Biochemist: A helical glutamate sits where the acidic and hydrophobic parts of this site meet. What are the proteins around it? I have a bacterial DUF433 domain-containing protein and an antibody Fv.

Target: MTLLDRITVNPLQCGGRPCIRGMRIRVSDVLDLLGAGVEVDEILSDYPDLEREDIHAALLWASRYVNHPRLSA

Starting Fv: VH: QVQLVQSGAEVKKPGSSVKVSCKASGGYFTLFPIHWVRQAPGQGLEWIGRILPLDDAANYNQKFKGRATITADKSTSTAYMELSSLRSEDTAVYYCARRSYSRSGILSYWGQGTLVTVSS VL: QIQLTQSPSSLSASVGDRVTITCSASSSVDNIYWYQQKPGKAPKAWIYYTSNLASGVPSRFSGSGSGTDYTLTISSLQPEDFATYYCQQKNGYILTFGGGTKVEIK

Predicted complex (target, then binder):
């Protein structure tokens, strides 16, 4: 499994939003936790189904997404 | 910033149930666990359990499994703790509590407490 | 499940005294958190990650320890420090509290 394979997009799940390995946890939820200043180890303890690589995957996916010009609209 | 406001005091008979509410304001309701902690008169703090509202995952102190049910309503930013088969030793102040969004991890926000009295 | 034992359960001391409260865990923990509680009030966050003071906590308070043995120290006890102090650990999402140490001013 490559890192980005951890990010799933399913129109029937999470409203089609990018999620972690088919879970109800979205990439944006991970980013919001990090942006709120929560340490990675604290995230993993509160979300026991998450793995450290899921955090890295969410960040990498978001990095690629924000390179699209339409974010400035 | 974050405020937790609990429902009012209750007097209950043994064998009945009580449901205490905890309404949160100040954001991040879905992302942070809400913990429930109780304190019997003159006694220490006892963790009951917690809920993660994002996925409705609730986990309990083994002592309360089978009697405690913790739920959350994301649309109203409210958590609930229900305790069934009440006994006199369940008389306590019940608190909801949550961490801050900073790196501390400590329970920085506490509700005002809800006194539940179980008596005949 | 990790148990926390606080010692002493209560103490009386004079203003200006150095006070030390211990918290012993039944197995190794990464960090201990401390709360101050005054009668009729909810607990207040006091020390996090073993040694970091919460906002507004006077510098006369300090925390230390590792493994199974942790302490909260008040270098010069003040009248406003009358309270009960609780230690807490977190293992995954599971929280455990110590039994508390009641500090009374002579």
């Amino acid at each position: 499994m490559t890192l980005l394979d951890r990010i799933t997009v399913n129109p029937l799940q999470c409203g089609g939003r990018p999620c972690i390995r088919g879970m109800r946890i979205r990439v944006s939820d991970v980013l919001d936790l990090l942006g709120a200043g929560v340490e990675v180890d604290e995230i993993l303890s509160d979300y026991p189904d998450l793995e450290r690589e899921d955090i890295h995957a969410a960040l990498l996916w978001a990095s690629r997404y924000v390179n699209h010009p339409r974010l400035s609209a | 910033q974050v405020q937790l406001v609990q429902s009012g005091a209750e007097v209950k008979k043994p064998g009945s149930s009580v449901k205490v509410s905890c309404k949160a304001s100040g954001g991040y309701f879905t992302l942070f666990p809400i913990h429930w902690v109780r304190q019997a008169p003159g006694q220490g703090l006892e963790w009951i359990g917690r809920i993660l509202p994002l996925d409705d995952a609730a986990n309990y102190n083994q002592k309360f499994k089978g009697r405690a049910t913790i739920t959350a309503d994301k649309s109203t930013s409210t958590a609930y703790m229900e305790l069934s088969s009440l006994r006199s030793e369940d008389t306590a102040v019940y608190y909801c509590a949550r961490r801050s969004y900073s790196r501390s991890g400590i329970l920085s926000y506490w509700g005002q407490g809800t006194l539940v009295t179980v008596s005949s | 499940q990790i148990q926390l034992t606080q010692s002493p359960s209560s103490l009386s001391a004079s203003v200006g005294d150095r006070v030390t409260i211990t918290c012993s865990a039944s197995s190794s923990v990464d960090n201990i958190y401390w709360y101050q509680q005054k009668p009729g009030k909810a607990p207040k966050a006091w020390i996090y990650y073993t040694s970091n003071l919460a906002s507004g906590v006077p510098s006369r308070f300090s925390g230390s320890g590792s493994g199974t043995d942790y302490t909260l120290t008040i270098s010069s006890l003040q009248p406003e420090d009358f309270a009960t102090y609780y230690c807490q650990q977190k293992n995954g999402y599971i929280l455990t509290f110590g039994g508390g140490t009641k500090v009374e001013i002579k």

Structural biologist: The structures are computed, and each outcome reflects a predicted interface, not a measured affinity. Numbering is sequential along each chain. HC and LC mark the antibody's heavy and light chains, and unlabelled residues are the target's.

That glutamate, Glu42, initially pairs with HC Arg99 and LC Lys90, and the lysine also reaches Asp46. Nearby, HC Leu31, Phe32, Leu52 and Leu54 cover a patch formed by target Ile25, Leu33, Val38 and Tyr47. This design is the reference until another scores above it.

Biochemist: What does LC tyrosine 93 to histidine do?

Structural biologist: It scores below the reference. Either ring in CDR-L3 rests against Pro48. HC Arg99 leaves Val38 and pairs with Asp46, while LC Lys90 gains a hydrogen bond to Ser45. These shifts don't clearly explain the drop.

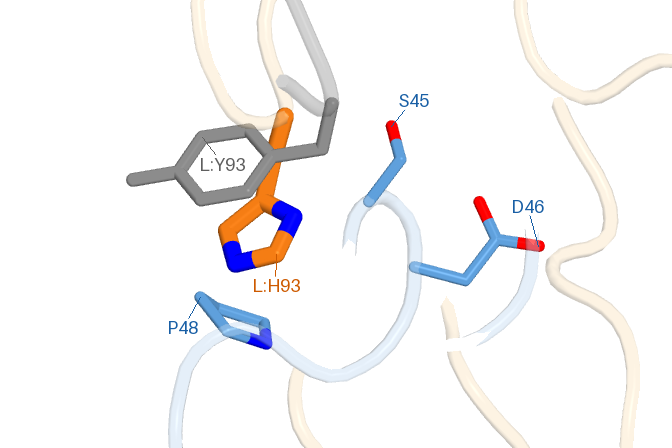
LC tyrosine 93 to histidine, with the old side chain gray, the new one orange, and target Ser45, Asp46 and Pro48 blue. Each close-up shows one of several predicted models, with close polar atoms joined by dashes; the description keeps to bonds found in a majority of the models.

Biochemist: And HC serine 100 to glutamate?

Structural biologist: It scores level, so serine stays. Neither residue at this CDR-H3 position contacts the target consistently, which probably leaves the added charge without a partner.

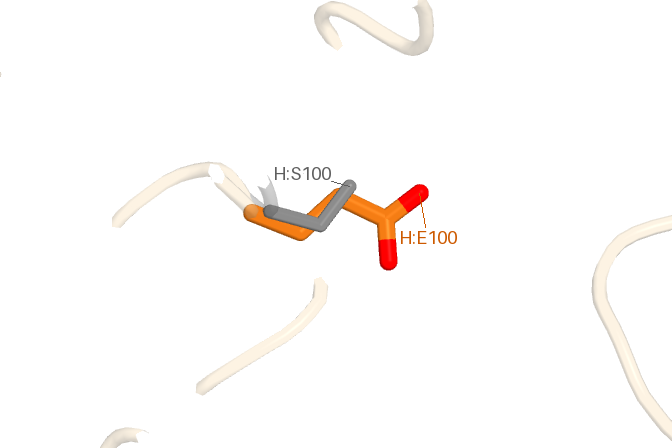
HC serine 100 to glutamate, with no target residue close enough to draw.

Biochemist: HC glycine 105 to alanine?

Structural biologist: The two designs roughly tie, and glycine remains. Both residues only graze Glu42. LC Lys90 picks up a hydrogen bond to Ser45, without evident benefit.

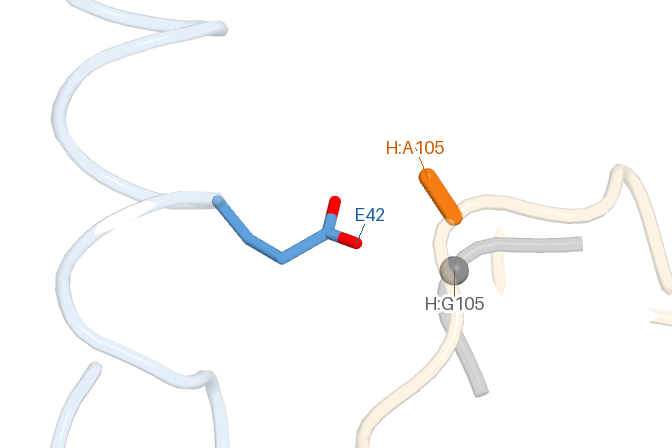
HC glycine 105 to alanine, near target Glu42.

Biochemist: What about HC leucine 31 to isoleucine, HC arginine 50 to asparagine and HC arginine 103 to serine together?

Structural biologist: That round scores far below the reference. Beforehand, HC Leu31 lies against Asp29, Asp32 and Leu33, its backbone bonded to Tyr47. HC Arg50 hydrogen-bonds to the Asp46 backbone, and HC Arg103 forms a salt bridge with Glu39. The mutant cannot be placed reliably, and no single mutation can be blamed.

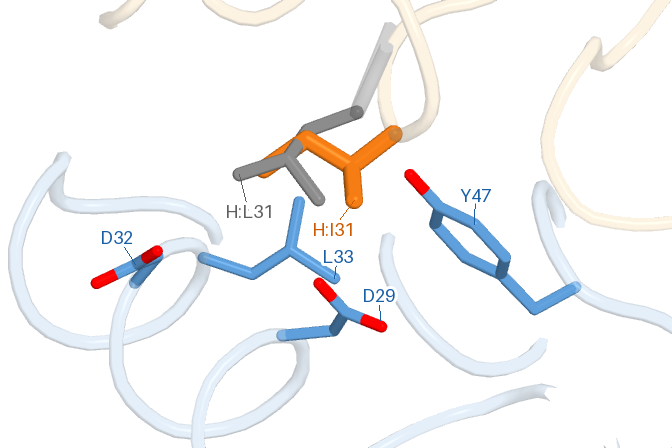
HC leucine 31 to isoleucine, with target Asp29, Asp32, Leu33 and Tyr47.

Biochemist: How do HC leucine 54 to tyrosine, LC tyrosine 33 to asparagine and LC glycine 92 to threonine fare?

Structural biologist: Together they score below the reference. HC Leu54 had nestled against Ile25, Asp29 and Tyr47, while LC Tyr33 skimmed Glu42 and LC Gly92 skimmed Ser45. Larger side chains might crowd the interface, but the new arrangement is too uncertain to tell.

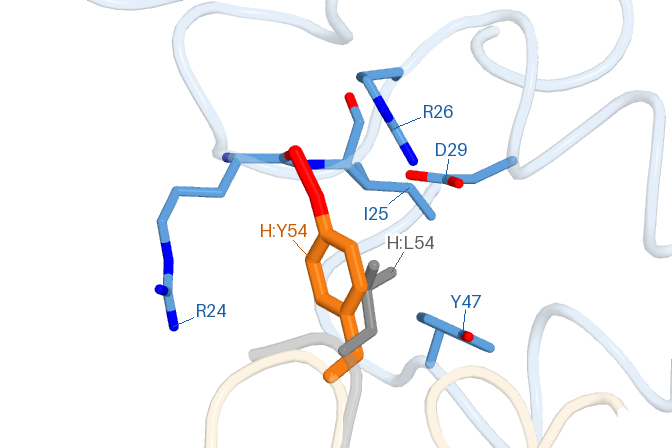
HC leucine 54 to tyrosine, with target Arg24, Ile25, Arg26, Asp29 and Tyr47.

Biochemist: And HC aspartate 55 to asparagine, HC serine 102 to arginine and LC tyrosine 93 to proline?

Structural biologist: This combination scores above the reference, and all three carry forward. HC Asn55 makes a backbone hydrogen bond to Arg24, which the aspartate hardly reached. HC Arg102 remains peripheral, like the serine, and LC Pro93 touches Pro48 more lightly than tyrosine did.

Elsewhere, HC Arg99 trades Val38 for a salt bridge with Asp46, HC Ser104 hydrogen-bonds to Glu42, and LC Lys90 bonds to the Ser45 backbone. Better polar pairing along the acidic helix may help, though the credit cannot be divided among the mutations.

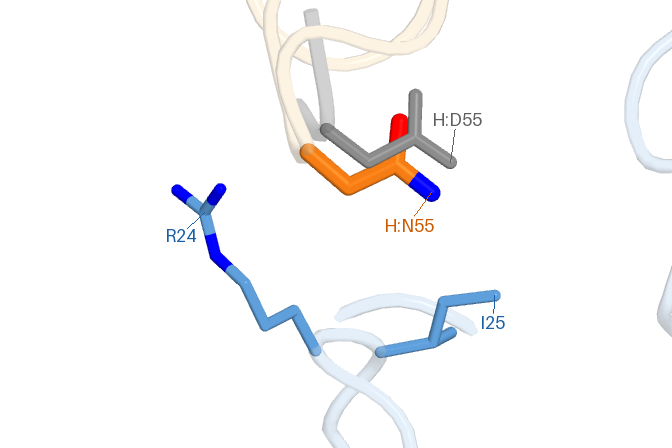
HC aspartate 55 to asparagine, beside target Arg24 and Ile25.

Biochemist: What happens with HC proline 33 to tyrosine?

Structural biologist: It scores far below the new reference. Proline in CDR-H1 fits against Asp46, whereas tyrosine scarcely meets it. CDR-H2 suffers too: HC Arg50 and HC Asn55 lose their hydrogen bonds, and HC Leu54 leaves Asp29. Although HC Tyr28 gains contact with Asp32, the bulky new ring seems to unseat the neighbouring loop.

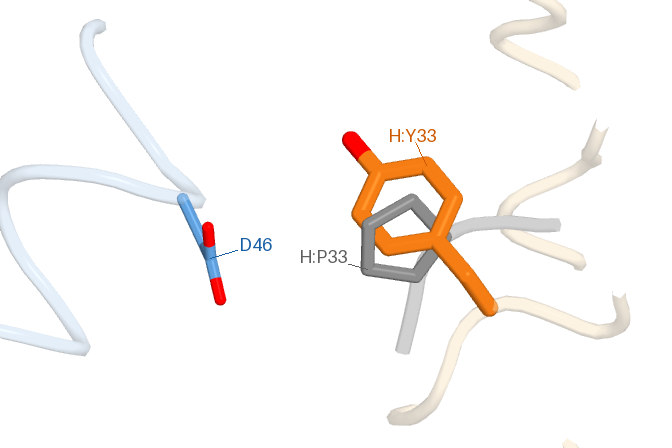
HC proline 33 to tyrosine, beside target Asp46.

Biochemist: HC tyrosine 101 to glutamate?

Structural biologist: It comes out about even and is not kept. In this reference, tyrosine only brushes Ala36 and Val38. Glutamate brushes those and Gly37, so apparently neither contributes much.

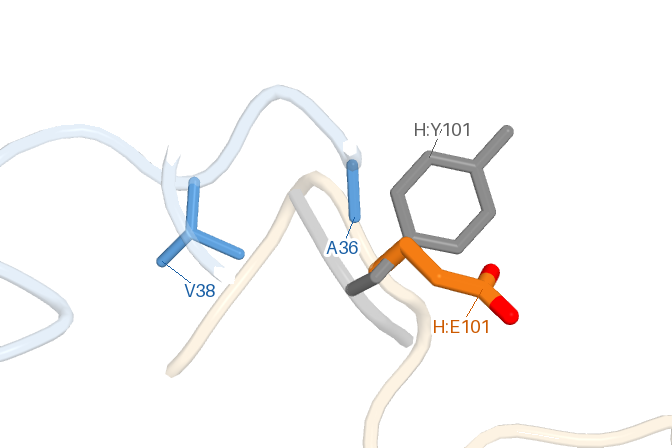
HC tyrosine 101 to glutamate, near target Ala36 and Val38.

Biochemist: How about HC asparagine 55 to glutamine, HC serine 104 to arginine and LC lysine 90 to asparagine?

Structural biologist: They score level with the reference, which stands. HC Gln55 bonds to the Arg24 backbone and lies against Arg24 and Tyr47. HC Arg104 loses serine's hydrogen bonds to Glu42, but the HC Gly105 backbone supplies one. LC Asn90 still bonds to Ser45 while giving up the Asp46 salt bridge. Gains and losses may cancel.

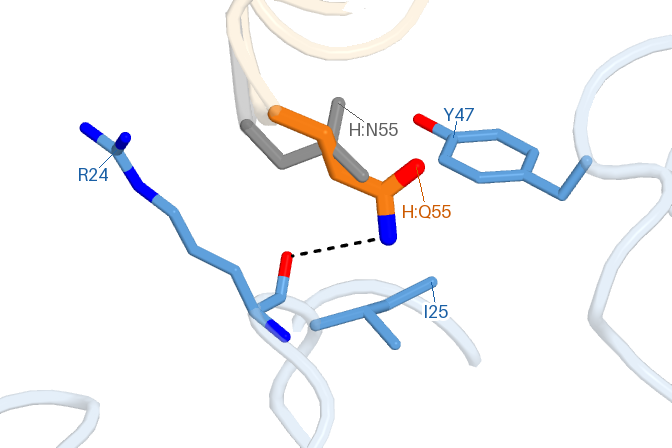
HC asparagine 55 to glutamine, with target Arg24, Ile25 and Tyr47.

Biochemist: HC tyrosine 101 to proline?

Structural biologist: Proline scores above tyrosine and joins the reference. A glancing contact becomes real packing against Ala36. Across the interface, LC Pro93 settles onto Pro48 and the LC Gly92 backbone bonds to Ser45, while LC Lys90 releases the Ser45 backbone. Proline's constrained ring may hold CDR-H3 in a shape that suits this small nonpolar surface.

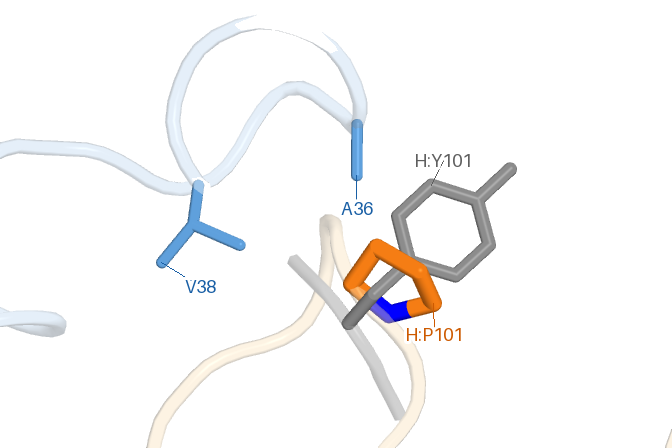
HC tyrosine 101 to proline, near target Ala36 and Val38.

Biochemist: And HC proline 33 to asparagine?

Structural biologist: The result is essentially unchanged, so proline stays. Contact with Asp46 loosens, and HC Arg50 loses its bond to that backbone. That bond therefore looks dispensable, and tyrosine's trouble here was more likely its size.

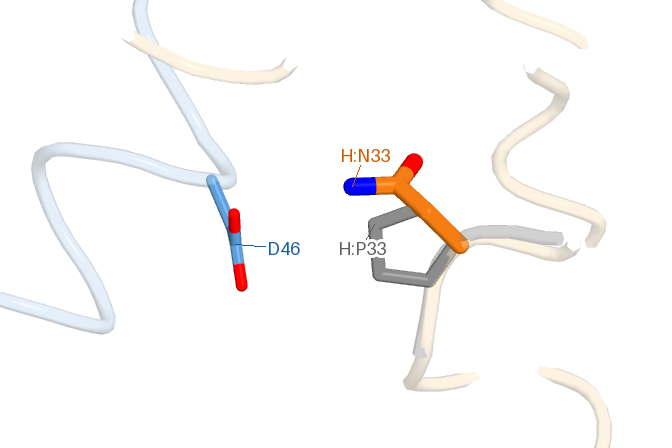
HC proline 33 to asparagine, beside target Asp46.

Biochemist: What of HC proline 33 to isoleucine, HC arginine 50 to lysine and HC serine 104 to alanine?

Structural biologist: The trio scores far below the reference. It alters two residues that meet Asp46 and one that hydrogen-bonds to Glu42. No dependable binding geometry emerges, so the cause is unresolved.

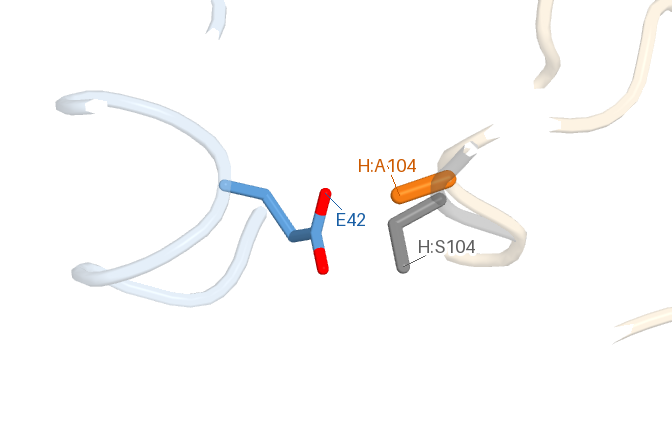
HC serine 104 to alanine, near target Glu42.

Biochemist: LC lysine 90 to leucine?

Structural biologist: Leucine scores below lysine. The Asp46 salt bridge and Ser45 hydrogen bond both vanish, leaving a faint touch on Ser45. This spot probably favors a hydrogen-bond donor, consistent with the earlier asparagine, which kept a bond to Ser45 in a level round.

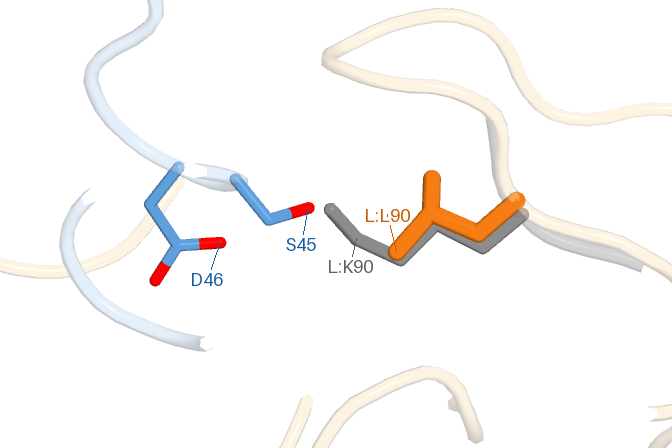
LC lysine 90 to leucine, with target Ser45 and Asp46.

Biochemist: What does HC phenylalanine 32 to arginine do?

Structural biologist: It scores below the reference. Arginine keeps contact with Leu33 and Val38 and adds a salt bridge to Glu42. However, HC Asp56 loses its salt bridge to Arg24, HC Leu31 leaves Asp32, and HC Arg50 releases Asp46. An aromatic ring probably suits this hydrophobic patch better than a charged group.

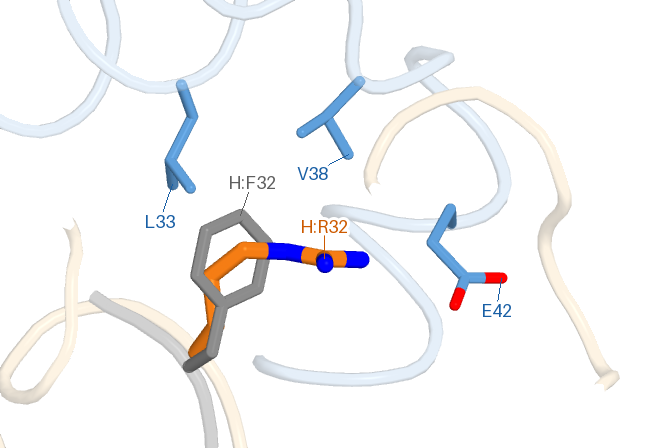
HC phenylalanine 32 to arginine, with target Leu33, Val38 and Glu42.

Biochemist: HC proline 101 to methionine?

Structural biologist: That scores below the reference too. Methionine still lies against Ala36, but other contacts rearrange: new hydrogen bonds form at Glu42, while HC Leu31 leaves Asp29 and LC Gly92 loses its Ser45 bond. Proline's advantage thus seems to involve loop shape, beyond simply reaching Ala36.

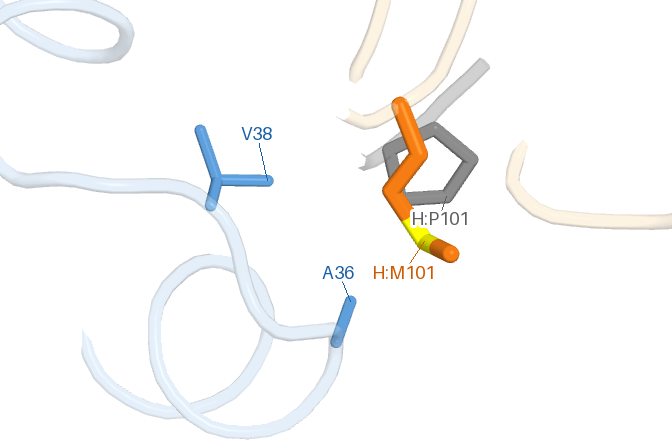
HC proline 101 to methionine, near target Ala36 and Val38.

Biochemist: And HC asparagine 55 to leucine?

Structural biologist: It ties with the reference, and asparagine stays. The backbone hydrogen bond to Arg24 survives, and leucine adds packing against Arg24, Ile25 and Tyr47. The contacts don't explain why this brings no gain.

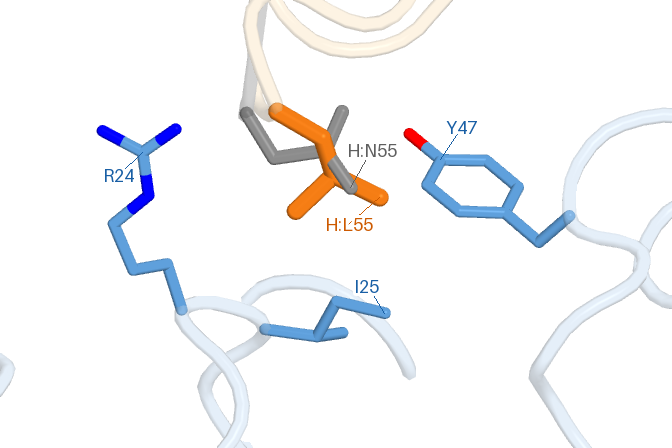
HC asparagine 55 to leucine, with target Arg24, Ile25 and Tyr47.

Biochemist: HC serine 104 to glycine?

Structural biologist: Glycine scores above serine and is kept. It gives up the hydrogen bond and close contact with Glu42. In exchange, LC Lys90 regains its salt bridge to that glutamate, HC Arg99 presses against it, and HC Arg102 meets Gly37. Removing the side chain may let the positive partners approach more closely.

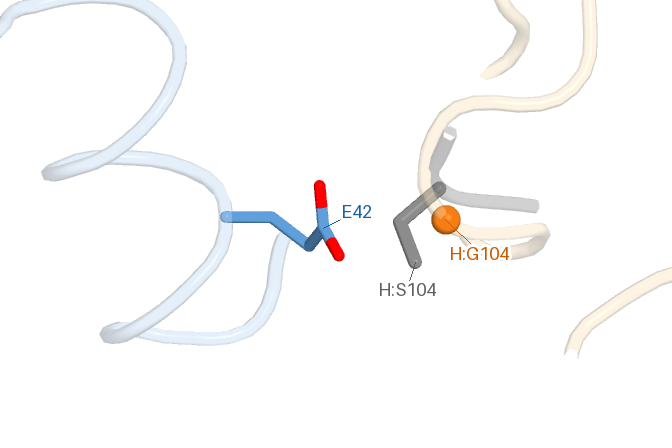
HC serine 104 to glycine, near target Glu42.

Biochemist: Which design is best overall?

Structural biologist: This one, which scores far above the start and has a confidently predicted interface. It carries HC Asn55, HC Pro101, HC Arg102, HC Gly104 and LC Pro93.

Final Fv: VH: QVQLVQSGAEVKKPGSSVKVSCKASGGYFTLFPIHWVRQAPGQGLEWIGRILPLNDAANYNQKFKGRATITADKSTSTAYMELSSLRSEDTAVYYCARRSPRRGGILSYWGQGTLVTVSS VL: QIQLTQSPSSLSASVGDRVTITCSASSSVDNIYWYQQKPGKAPKAWIYYTSNLASGVPSRFSGSGSGTDYTLTISSLQPEDFATYYCQQKNGPILTFGGGTKVEIK

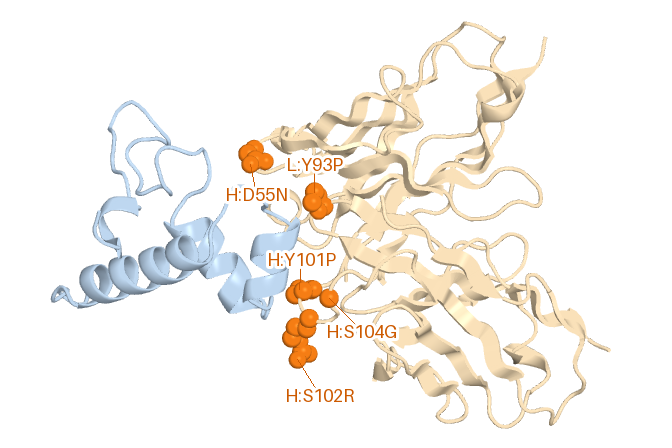
The final complex, with the target pale blue, the binder pale orange and side chains that differ from the start as orange spheres.

Biochemist: So what does this target want from a binder?

Structural biologist: The predictions favor positive partners for Glu42 and Asp46, supplied by HC Arg99 and LC Lys90, with LC Tyr49 hydrogen-bonding to Glu42. They favor hydrophobic side chains at HC 31, 32, 52 and 54 over the neighbouring patch, while HC Asp56 pairs with Arg24. CDR-H3 does best with proline at HC 101 and glycine at HC 104, and HC 33 suits something compact, either proline or asparagine.

They argue against a bulky ring at HC 33, arginine at HC 32 and a nonpolar residue at LC 90. An added contact is no guarantee of better predicted binding, so judge each mutation by what happens across the whole interface.